Student: What is the starting design, and how does it sit on its target?

The target, a thioredoxin domain-containing protein from sulfur-oxidizing symbionts: MQTENNLPELDQYNFHHRISEMSGHTVVFFTSPDCGACRAARFALASLREKNGLRVYEVDAVMNPALTNEFGFFHLPSLYLYIDGDYHAQIQSEANPDSLAHAIETLTAMPAEEEP

The starting design, a 94-residue minibinder: MSRRERREMRRELYRLLEKLLDHVEAQGDPELAEFVKDLIIAASRKDYERVYRAIVEKLRRGHLDPEARELLEEILAVVEEKLRDEEERRRAAQ

This is the structural model for those sequences.
């Protein structure tokens, strides 16, 4: 039996409150059951969570249409960085741990983007 | 209103909405829980007019316990301020 890398979840009813109470870096990962590319991203994020202590949450984009509409992304996976409860940036990176870690480090040094 | 102030007001709105949802779910009232979930969805779409009208109607009709009523009144106050800010910004852009 394959062990799946299950990340903790947020939903459209608790997302905004929960994220606002989180200190430090948090990555929000939008996914769906039908998203082939999401598997690699989930694995890489789970690795960063386990090895680097990165806080990661996933949101099922199909089950949470209000959030999907709010963020307005057209492709999955879609990843977003929050710092100290505030939206910081969309993460665009290859789905492996080293690339994601580098992207997060780079974005952290940059000013925050406009929230969607 | 500044960008920081708008963010803080949005945070307060969601804090109140989730607190209300937790309260209503603890009571085991599925209709009121669904109502609050609908408010959260409308707020996520920034449809504050819909949130405003729904709360006013609920307060008018409401057989509400005191905590639920108080939370709805607090949410209404935040929504009124959001609507005022949106109107001011719309007029300034014209």
């Amino acid at each position: 039996m394959q062990t799946e890398n299950n990340l903790p979840e947020l939903d459209q009813y608790n997302f905004h409150h929960r994220i606002s109470e989180m200190s430090g870096h948090t990555v929000v990962f939008f996914t769906s059951p039908d998203c082939g590319a999401c598997r690699a991203a989930r694995f890489a994020l789970a690795s960063l969570r386990e090895k680097n202590g990165l806080r990661v949450y996933e949101v099922d984009a199909v089950m949470n249409p209000a959030l999907t509409n709010e963020f307005g992304f057209f492709h999955l996976p879609s990843l977003y960085l929050y710092i100290d409860g505030d939206y910081h940036a969309q993460i665009q990176s290859e789905a492996n741990p080293d690339s994601l870690a580098h992207a997060i480090e780079t974005l952290t040094a940059m000013p925050a983007e406009e929230e969607p | 209103m500044s960008r920081r102030e708008r963010r803080e007001m949005r945070r307060e709105l969601y804090r109140l909405l989730e607190k209300l949802l937790d309260h209503v779910e603890a009571q085991g009232d599925p209709e009121l829980a669904e109502f609050v979930k609908d408010l959260i969805i409308a707020a996520s779409r920034k449809d504050y007019e819909r949130v405003y009208r729904a709360i006013v109607e609920k307060l008018r009709r409401g057989h509400l316990d005191p905590e639920a009523r108080e939370l709805l009144e607090e949410i209404l106050a935040v929504v009124e301020e959001k609507l005022r800010d949106e109107e001011e910004r719309r007029r300034a852009a014209q």

Tutor: All the structures and binding changes here are computed, not measured. The binder's first helix forms salt bridges with the target's Glu70, Asp86 and Glu115 and lies against its His16, His17 and Ser20. The second helix covers the target's Tyr13. We compare each variant with the reference, the best design so far.

Student: Binder Arg3 grazes target Glu114, while Arg11 rests on target Ser20, hydrogen-bonds to the Gly85 backbone and pairs with Asp86. Does R3E+R11S improve complementarity at the interface?

Tutor: No, predicted binding worsens, and the model finds no convincing placement. Serine lacks arginine's reach and charge, which may matter beside target Asp86, though either replacement could be responsible.

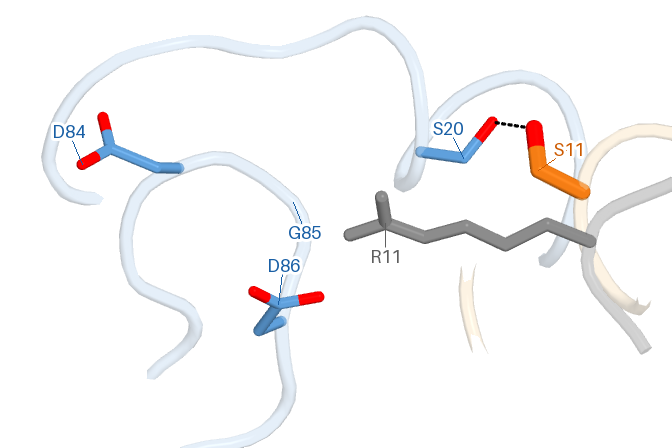
R11S near Ser20, Gly85 and Asp86, with the old side chain gray, the new one orange and target residues blue. In every panel, a dashed line is a polar contact in that particular model; the text goes by what most predictions agree on, which may be fewer bonds.

Student: Binder Ile40 leans on target Tyr13. Would replacing it along with Arg3, in R3Q+I40G, strengthen the grip?

Tutor: No, the predicted grip is much weaker, with no reliable pose. Glycine removes the hydrophobic side chain meeting that ring and can loosen a helix, which are plausible but unisolated causes.

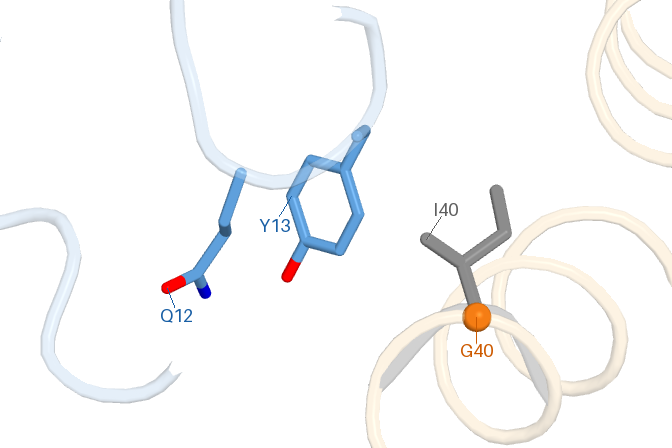
I40G near target Gln12 and Tyr13, with the variant laid onto the earlier pose.

Student: Binder Arg15 lies against target His17, and Leu21 skims target Tyr13. If R15E+L21I were built, would it beat the reference?

Tutor: Probably not; it is predicted to fall short, and its placement is uncertain. Glutamate shortens the side chain beside His17 and reverses its charge, while isoleucine suits helices less well than leucine. Either could hurt.

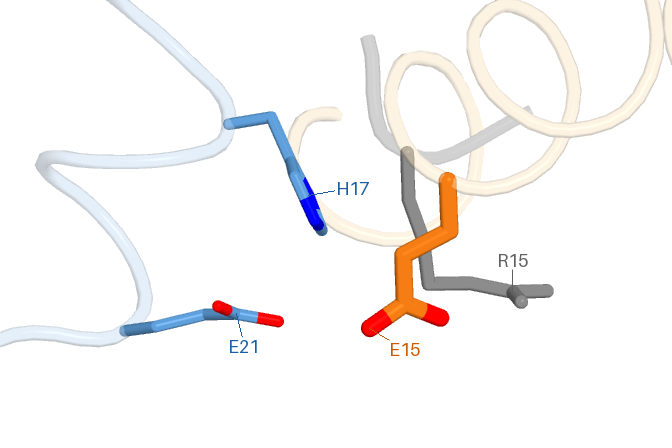
R15E near target His17 and Glu21.

Student: Binder Glu18 touches target Asn14 and His17, and Lys46, in a loop, brushes target Pro116. Does E18S+K46R improve the fit?

Tutor: Yes, predicted binding improves greatly, and this becomes the reference. Ser18 keeps only the His17 contact, while Arg46 lightly touches target Glu115 and Pro116. A smaller, neutral residue may sit more easily beside His17, but these modest changes don't explain so large a gain or show which replacement earns it.

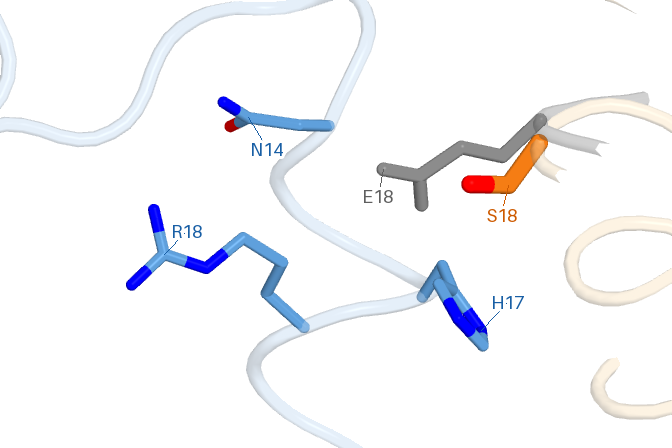
E18S beside target Asn14, His17 and Arg18.

Student: Binder Lys37 and Ile40 both lie against target Tyr13. Would K37I+I40T tighten the hold?

Tutor: No, the modelled hold weakens sharply, and no dependable pose emerges. Isoleucine lacks lysine's flexible reach, and threonine is smaller and more polar than isoleucine, so the ring may lose its cover.

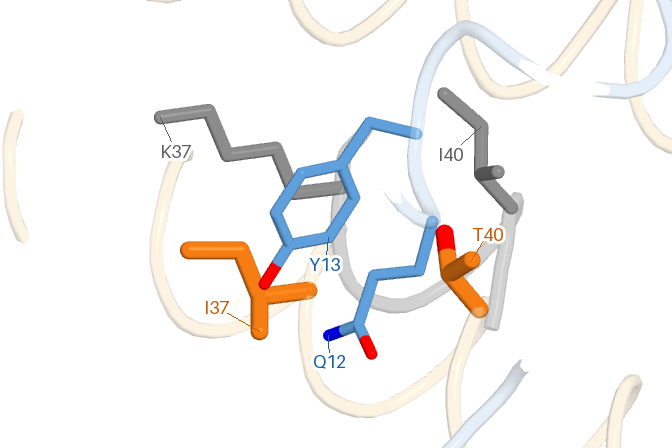
K37I+I40T around target Gln12 and Tyr13.

Student: Binder Arg7 forms a salt bridge with target Asp86, and Arg15 contacts His17. Would R7G+R15I outperform the reference?

Tutor: Probably not; it is expected to fall far short. Gly7 has no lasting contact, and although Ile15 still meets His17, binder Ile41 loses target Gln12. Glycine may unsettle the helix, or isoleucine may be a poor substitute for arginine's long arm.

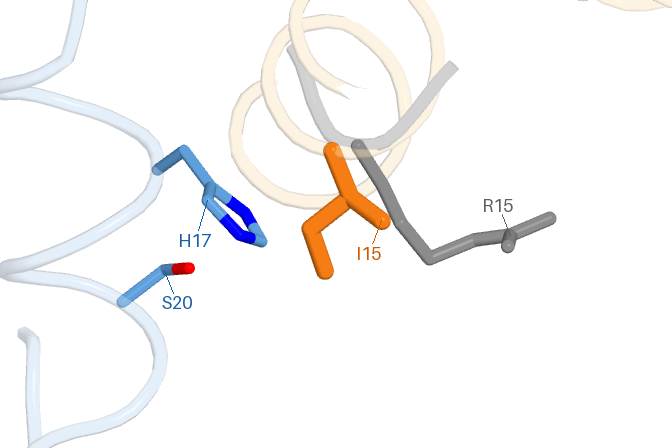
R15I near target His17 and Ser20.

Student: In this reference, binder Arg3 pairs with target Glu114, and Lys37 still rests on Tyr13. Does R3Y+K37I make a better match?

Tutor: No, predicted binding is far worse, without a trustworthy pose. K37I has now appeared in two large losses, which casts suspicion on it without isolating it.

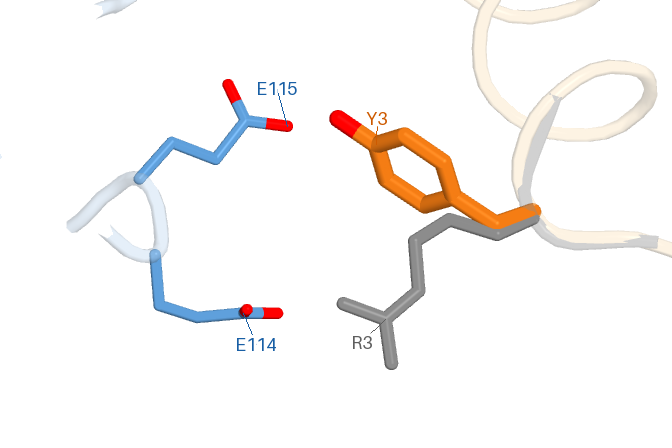
R3Y near target Glu114 and Glu115, with the variant laid onto the earlier pose.

Student: Binder Arg3 and Arg7 bridge to target Glu114 and Asp86, respectively. Would R3E+R7K strengthen the grip?

Tutor: Yes, the predicted grip strengthens, and both replacements join the reference. Glu3 makes no persistent contact and Lys7 only grazes Asp86, so the contacts don't explain the gain. Those salt bridges appear dispensable, perhaps because water competes for exposed charges. This also makes R11S the likelier culprit in R3E+R11S.

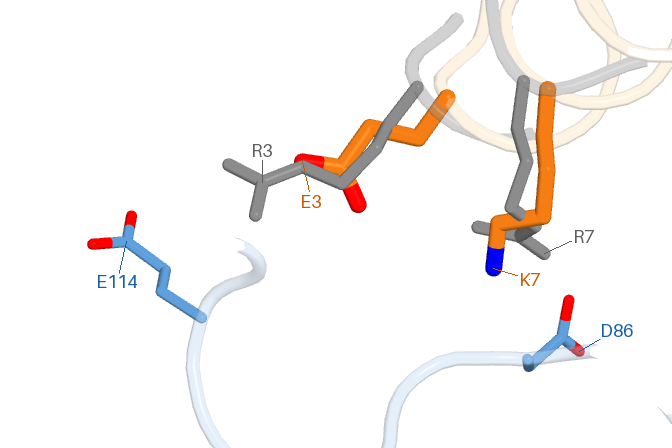
R3E+R7K near target Asp86 and Glu114.

Student: Binder Val24 and Ala68 make no regular contact with the target. Would a V24L+A68S variant come out ahead?

Tutor: Probably not; the two are predicted to be about even, so the reference stays. Neither new side chain engages the target, which presumably explains why little changes.

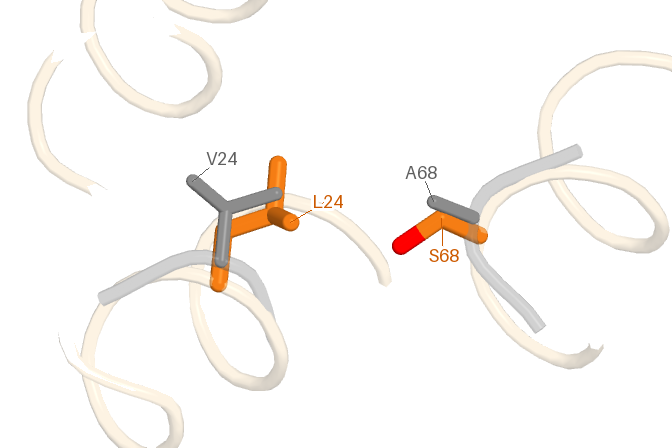
V24L+A68S, with no target residue close enough to draw.

Student: Binder Arg11 engages target Ser20, Gly85 and Asp86, and Ile40 meets Tyr13. Does R11W+I40L improve complementarity?

Tutor: No, computed binding worsens greatly, and the binder cannot be placed with confidence. Tryptophan is bulky and cannot form a salt bridge with Asp86. Leucine stays hydrophobic but changes the shape facing Tyr13, so it may contribute too.

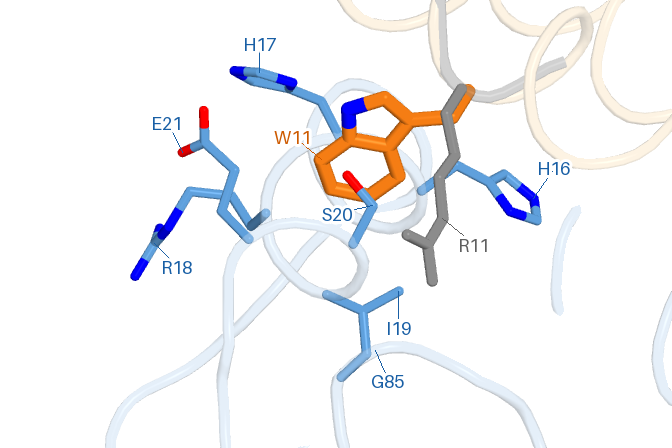
R11W among target His16, His17, Ser20 and Gly85, with the variant laid onto the earlier pose.

Student: Binder Ile41 nestles among target Gln12, Tyr13 and Ala66. Would changing it and Arg11, in R11L+I41H, give a firmer hold?

Tutor: No, the predicted hold is far weaker, again with no settled pose. Leucine offers Asp86 no charge, and histidine brings a polar ring to a spot that may prefer a compact hydrocarbon.

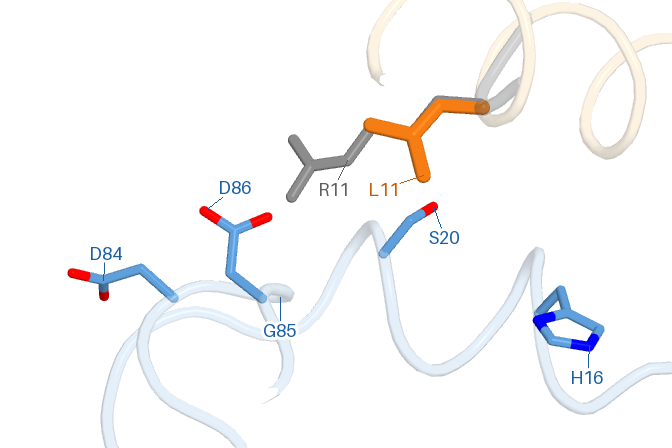
R11L near target Ser20, Gly85 and Asp86, with the variant laid onto the earlier pose.

Student: Binder Tyr14 lies against target His16 and His17, one helical turn from Arg11. If built, would R11A+Y14A beat the reference?

Tutor: Probably not; the prediction puts it far behind. Ala11 only skims Ser20, losing Gly85 and Asp86, and binder Arg10 loses its bridge to target Glu70. Ala14 still touches both histidines, but a methyl group presumably covers them less well than a ring.

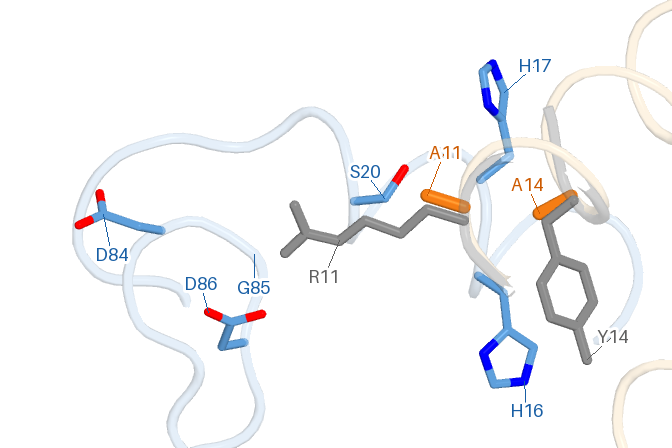
R11A+Y14A facing target His16, His17, Ser20 and Asp86.

Student: Binder Arg10 pairs with target Glu70 and Glu115, and Arg11 with Asp86. Does R10K+R11K improve the interface?

Tutor: Yes, predicted binding improves, making this the reference. Lys10 keeps Glu115 and trades Glu70 for contact with target His16. Lys11 keeps Ser20 and Asp86 but drops the Gly85 hydrogen bond, while binder Arg46 gains one to the target's Pro116 backbone. Lysine preserves charge and reach, and its slimmer tip may fit better at either position.

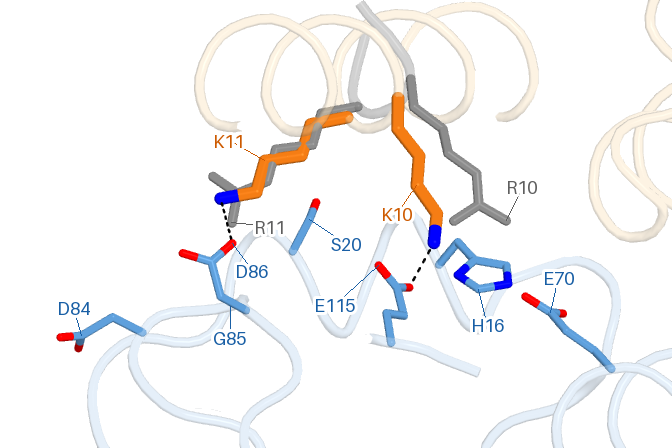
R10K+R11K near target His16, Ser20, Glu70, Asp86 and Glu115.

Student: Binder Tyr14 covers target His16 and His17, whereas Glu34 has no stable partner on the target. Would Y14F+E34R strengthen binding?

Tutor: No, predicted binding stays roughly where it is, and the reference stands. Phe14 keeps both histidines, and Arg34 just brushes target Tyr13. That suggests the ring at position 14 matters more than its hydroxyl.

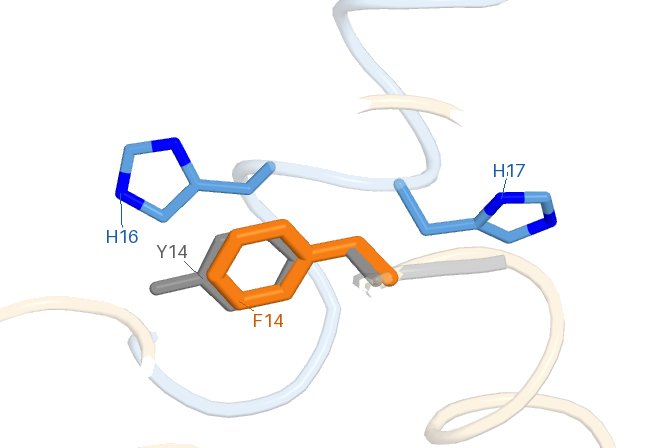
Y14F against target His16 and His17.

Student: Binder Lys7 only grazes target Asp86. Would replacing it and Tyr14, in K7Y+Y14S, surpass the reference?

Tutor: Probably not; it is predicted to trail badly. Tyr7 hydrogen-bonds to the backbone of target Gly85 and Tyr87 and lies against Asp86 and Glu115, and binder Lys10 picks up Glu70. But Ser14 loses His17, and binder Glu3 comes close to the like-charged target Glu114. The missing ring and that repulsion may outweigh the new contacts.

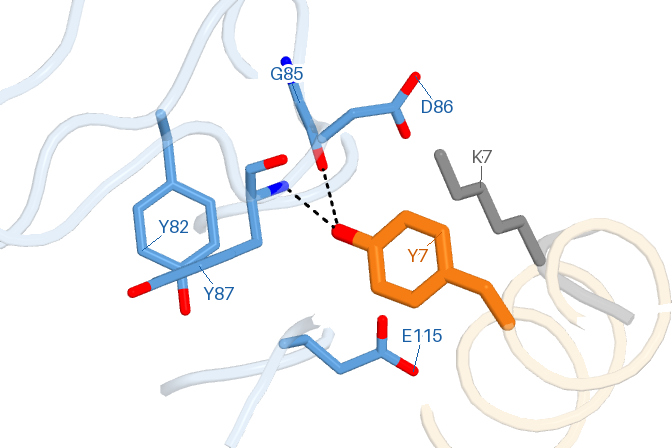
K7Y near target Gly85, Asp86, Tyr87 and Glu115.

Student: Binder Arg15 rests on target His17, and Ile41 on Gln12, Tyr13 and Ala66. Does R15Q+I41F improve the fit?

Tutor: No, modelled binding drops steeply, even though binder Lys10 gains a bridge to target Glu70. Gln15 hardly reaches His17, and Phe41 meets target Pro65 and Ala66 while losing Gln12 and Tyr13. The ring may be too large for isoleucine's place, though the shorter glutamine could also cost something.

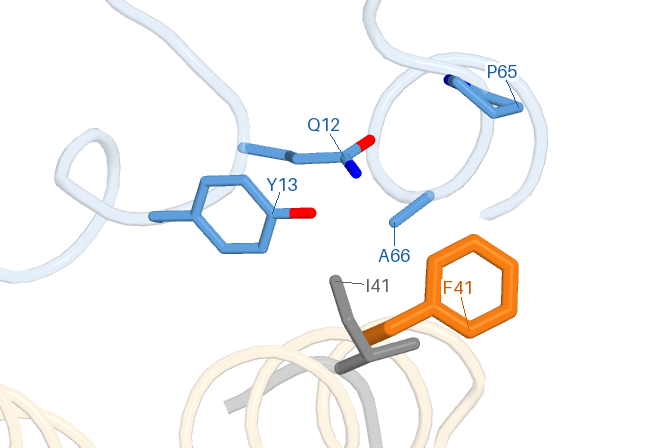
I41F near target Gln12, Tyr13, Pro65 and Ala66.

Student: Binder Arg46 hydrogen-bonds to the target's Pro116 backbone, and Tyr14 covers the histidines. Would Y14N+R46M tighten the grip?

Tutor: No, the expected grip is much weaker. Asn14 still touches both histidines, but Met46 loses hold of the target and binder Lys10 leaves His16. Methionine cannot donate that hydrogen bond, and asparagine offers no broad ring face; both may count.

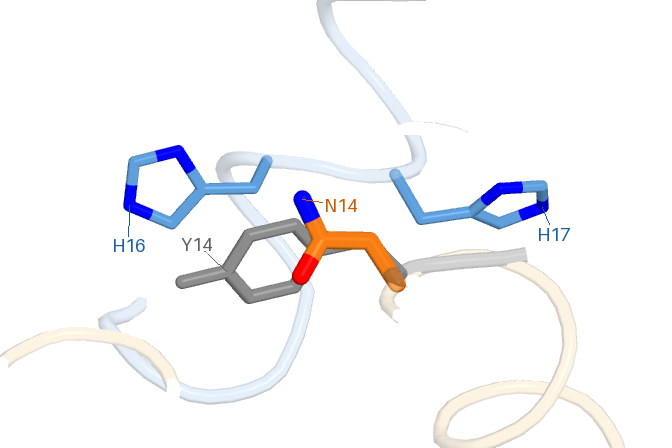
Y14N beside target His16 and His17.

Student: Binder Tyr14 sits on target His16 and His17, and Leu21 lightly touches Tyr13. Would Y14R+L21I do better than the reference?

Tutor: Probably not; it is predicted to fall far short, and the pose shifts. Arg14 keeps His16 and bridges to target Glu70 and Glu115. Binder Ile21 meets His17, to which binder Ser18 and Asp22 now hydrogen-bond. However, binder Lys10 loses His16 and Glu115, Lys11 loses Ser20, and Glu3 approaches target Glu114. Arginine may be taking over Lys10's partner and drawing the helix out of position.

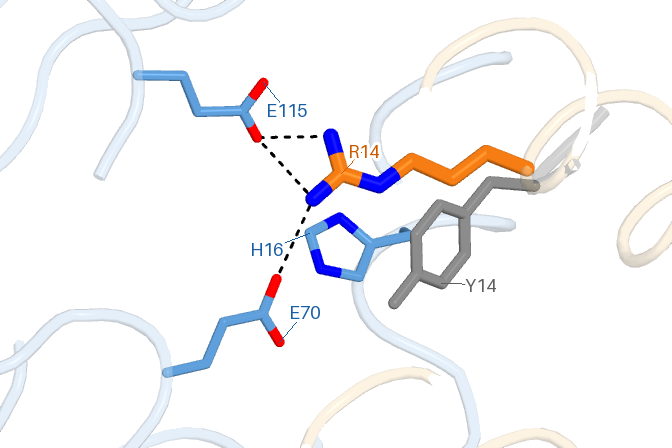
Y14R near target His16, Glu70 and Glu115, with the old binder laid onto the new pose.

Student: Which design is best overall?

Tutor: The one carrying R3E+R7K+R10K+R11K+E18S+K46R. It has a confidently modelled interface and is predicted to bind far better than the start.

Its sequence is: MSERERKEMKKELYRLLSKLLDHVEAQGDPELAEFVKDLIIAASRRDYERVYRAIVEKLRRGHLDPEARELLEEILAVVEEKLRDEEERRRAAQ

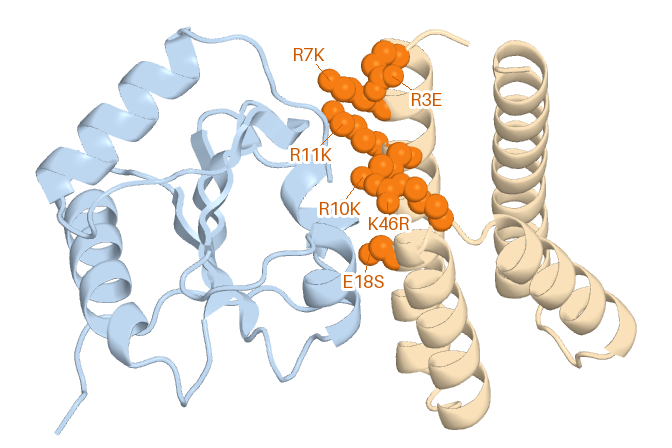
The final complex, with the target pale blue, the binder pale orange and side chains that differ from the start as orange spheres.

Student: So what does this target want from a binder?

Tutor: Every replacement comes paired with another, so single positions remain inferences. On the first helix, the predictions favor long, positive side chains at binder positions 10 and 11, with lysines reaching target Glu115 and Asp86 while lying against His16 and Ser20. They favor an aromatic ring at 14 over the target's His16 and His17, with Arg15 and a small Ser18 also meeting His17.

On the second helix, they favor keeping binder Lys37, Ile40 and Ile41 around target Tyr13, and in the loop, Arg46 for the target's Pro116 backbone. Salt bridges from binder positions 3 and 7 appear optional.

They argue against removing the charge at 11, giving up the ring at 14, shortening Arg15 or reshaping the side chains around Tyr13. New hydrogen bonds and salt bridges seem a poor trade when they come with the loss of those central contacts.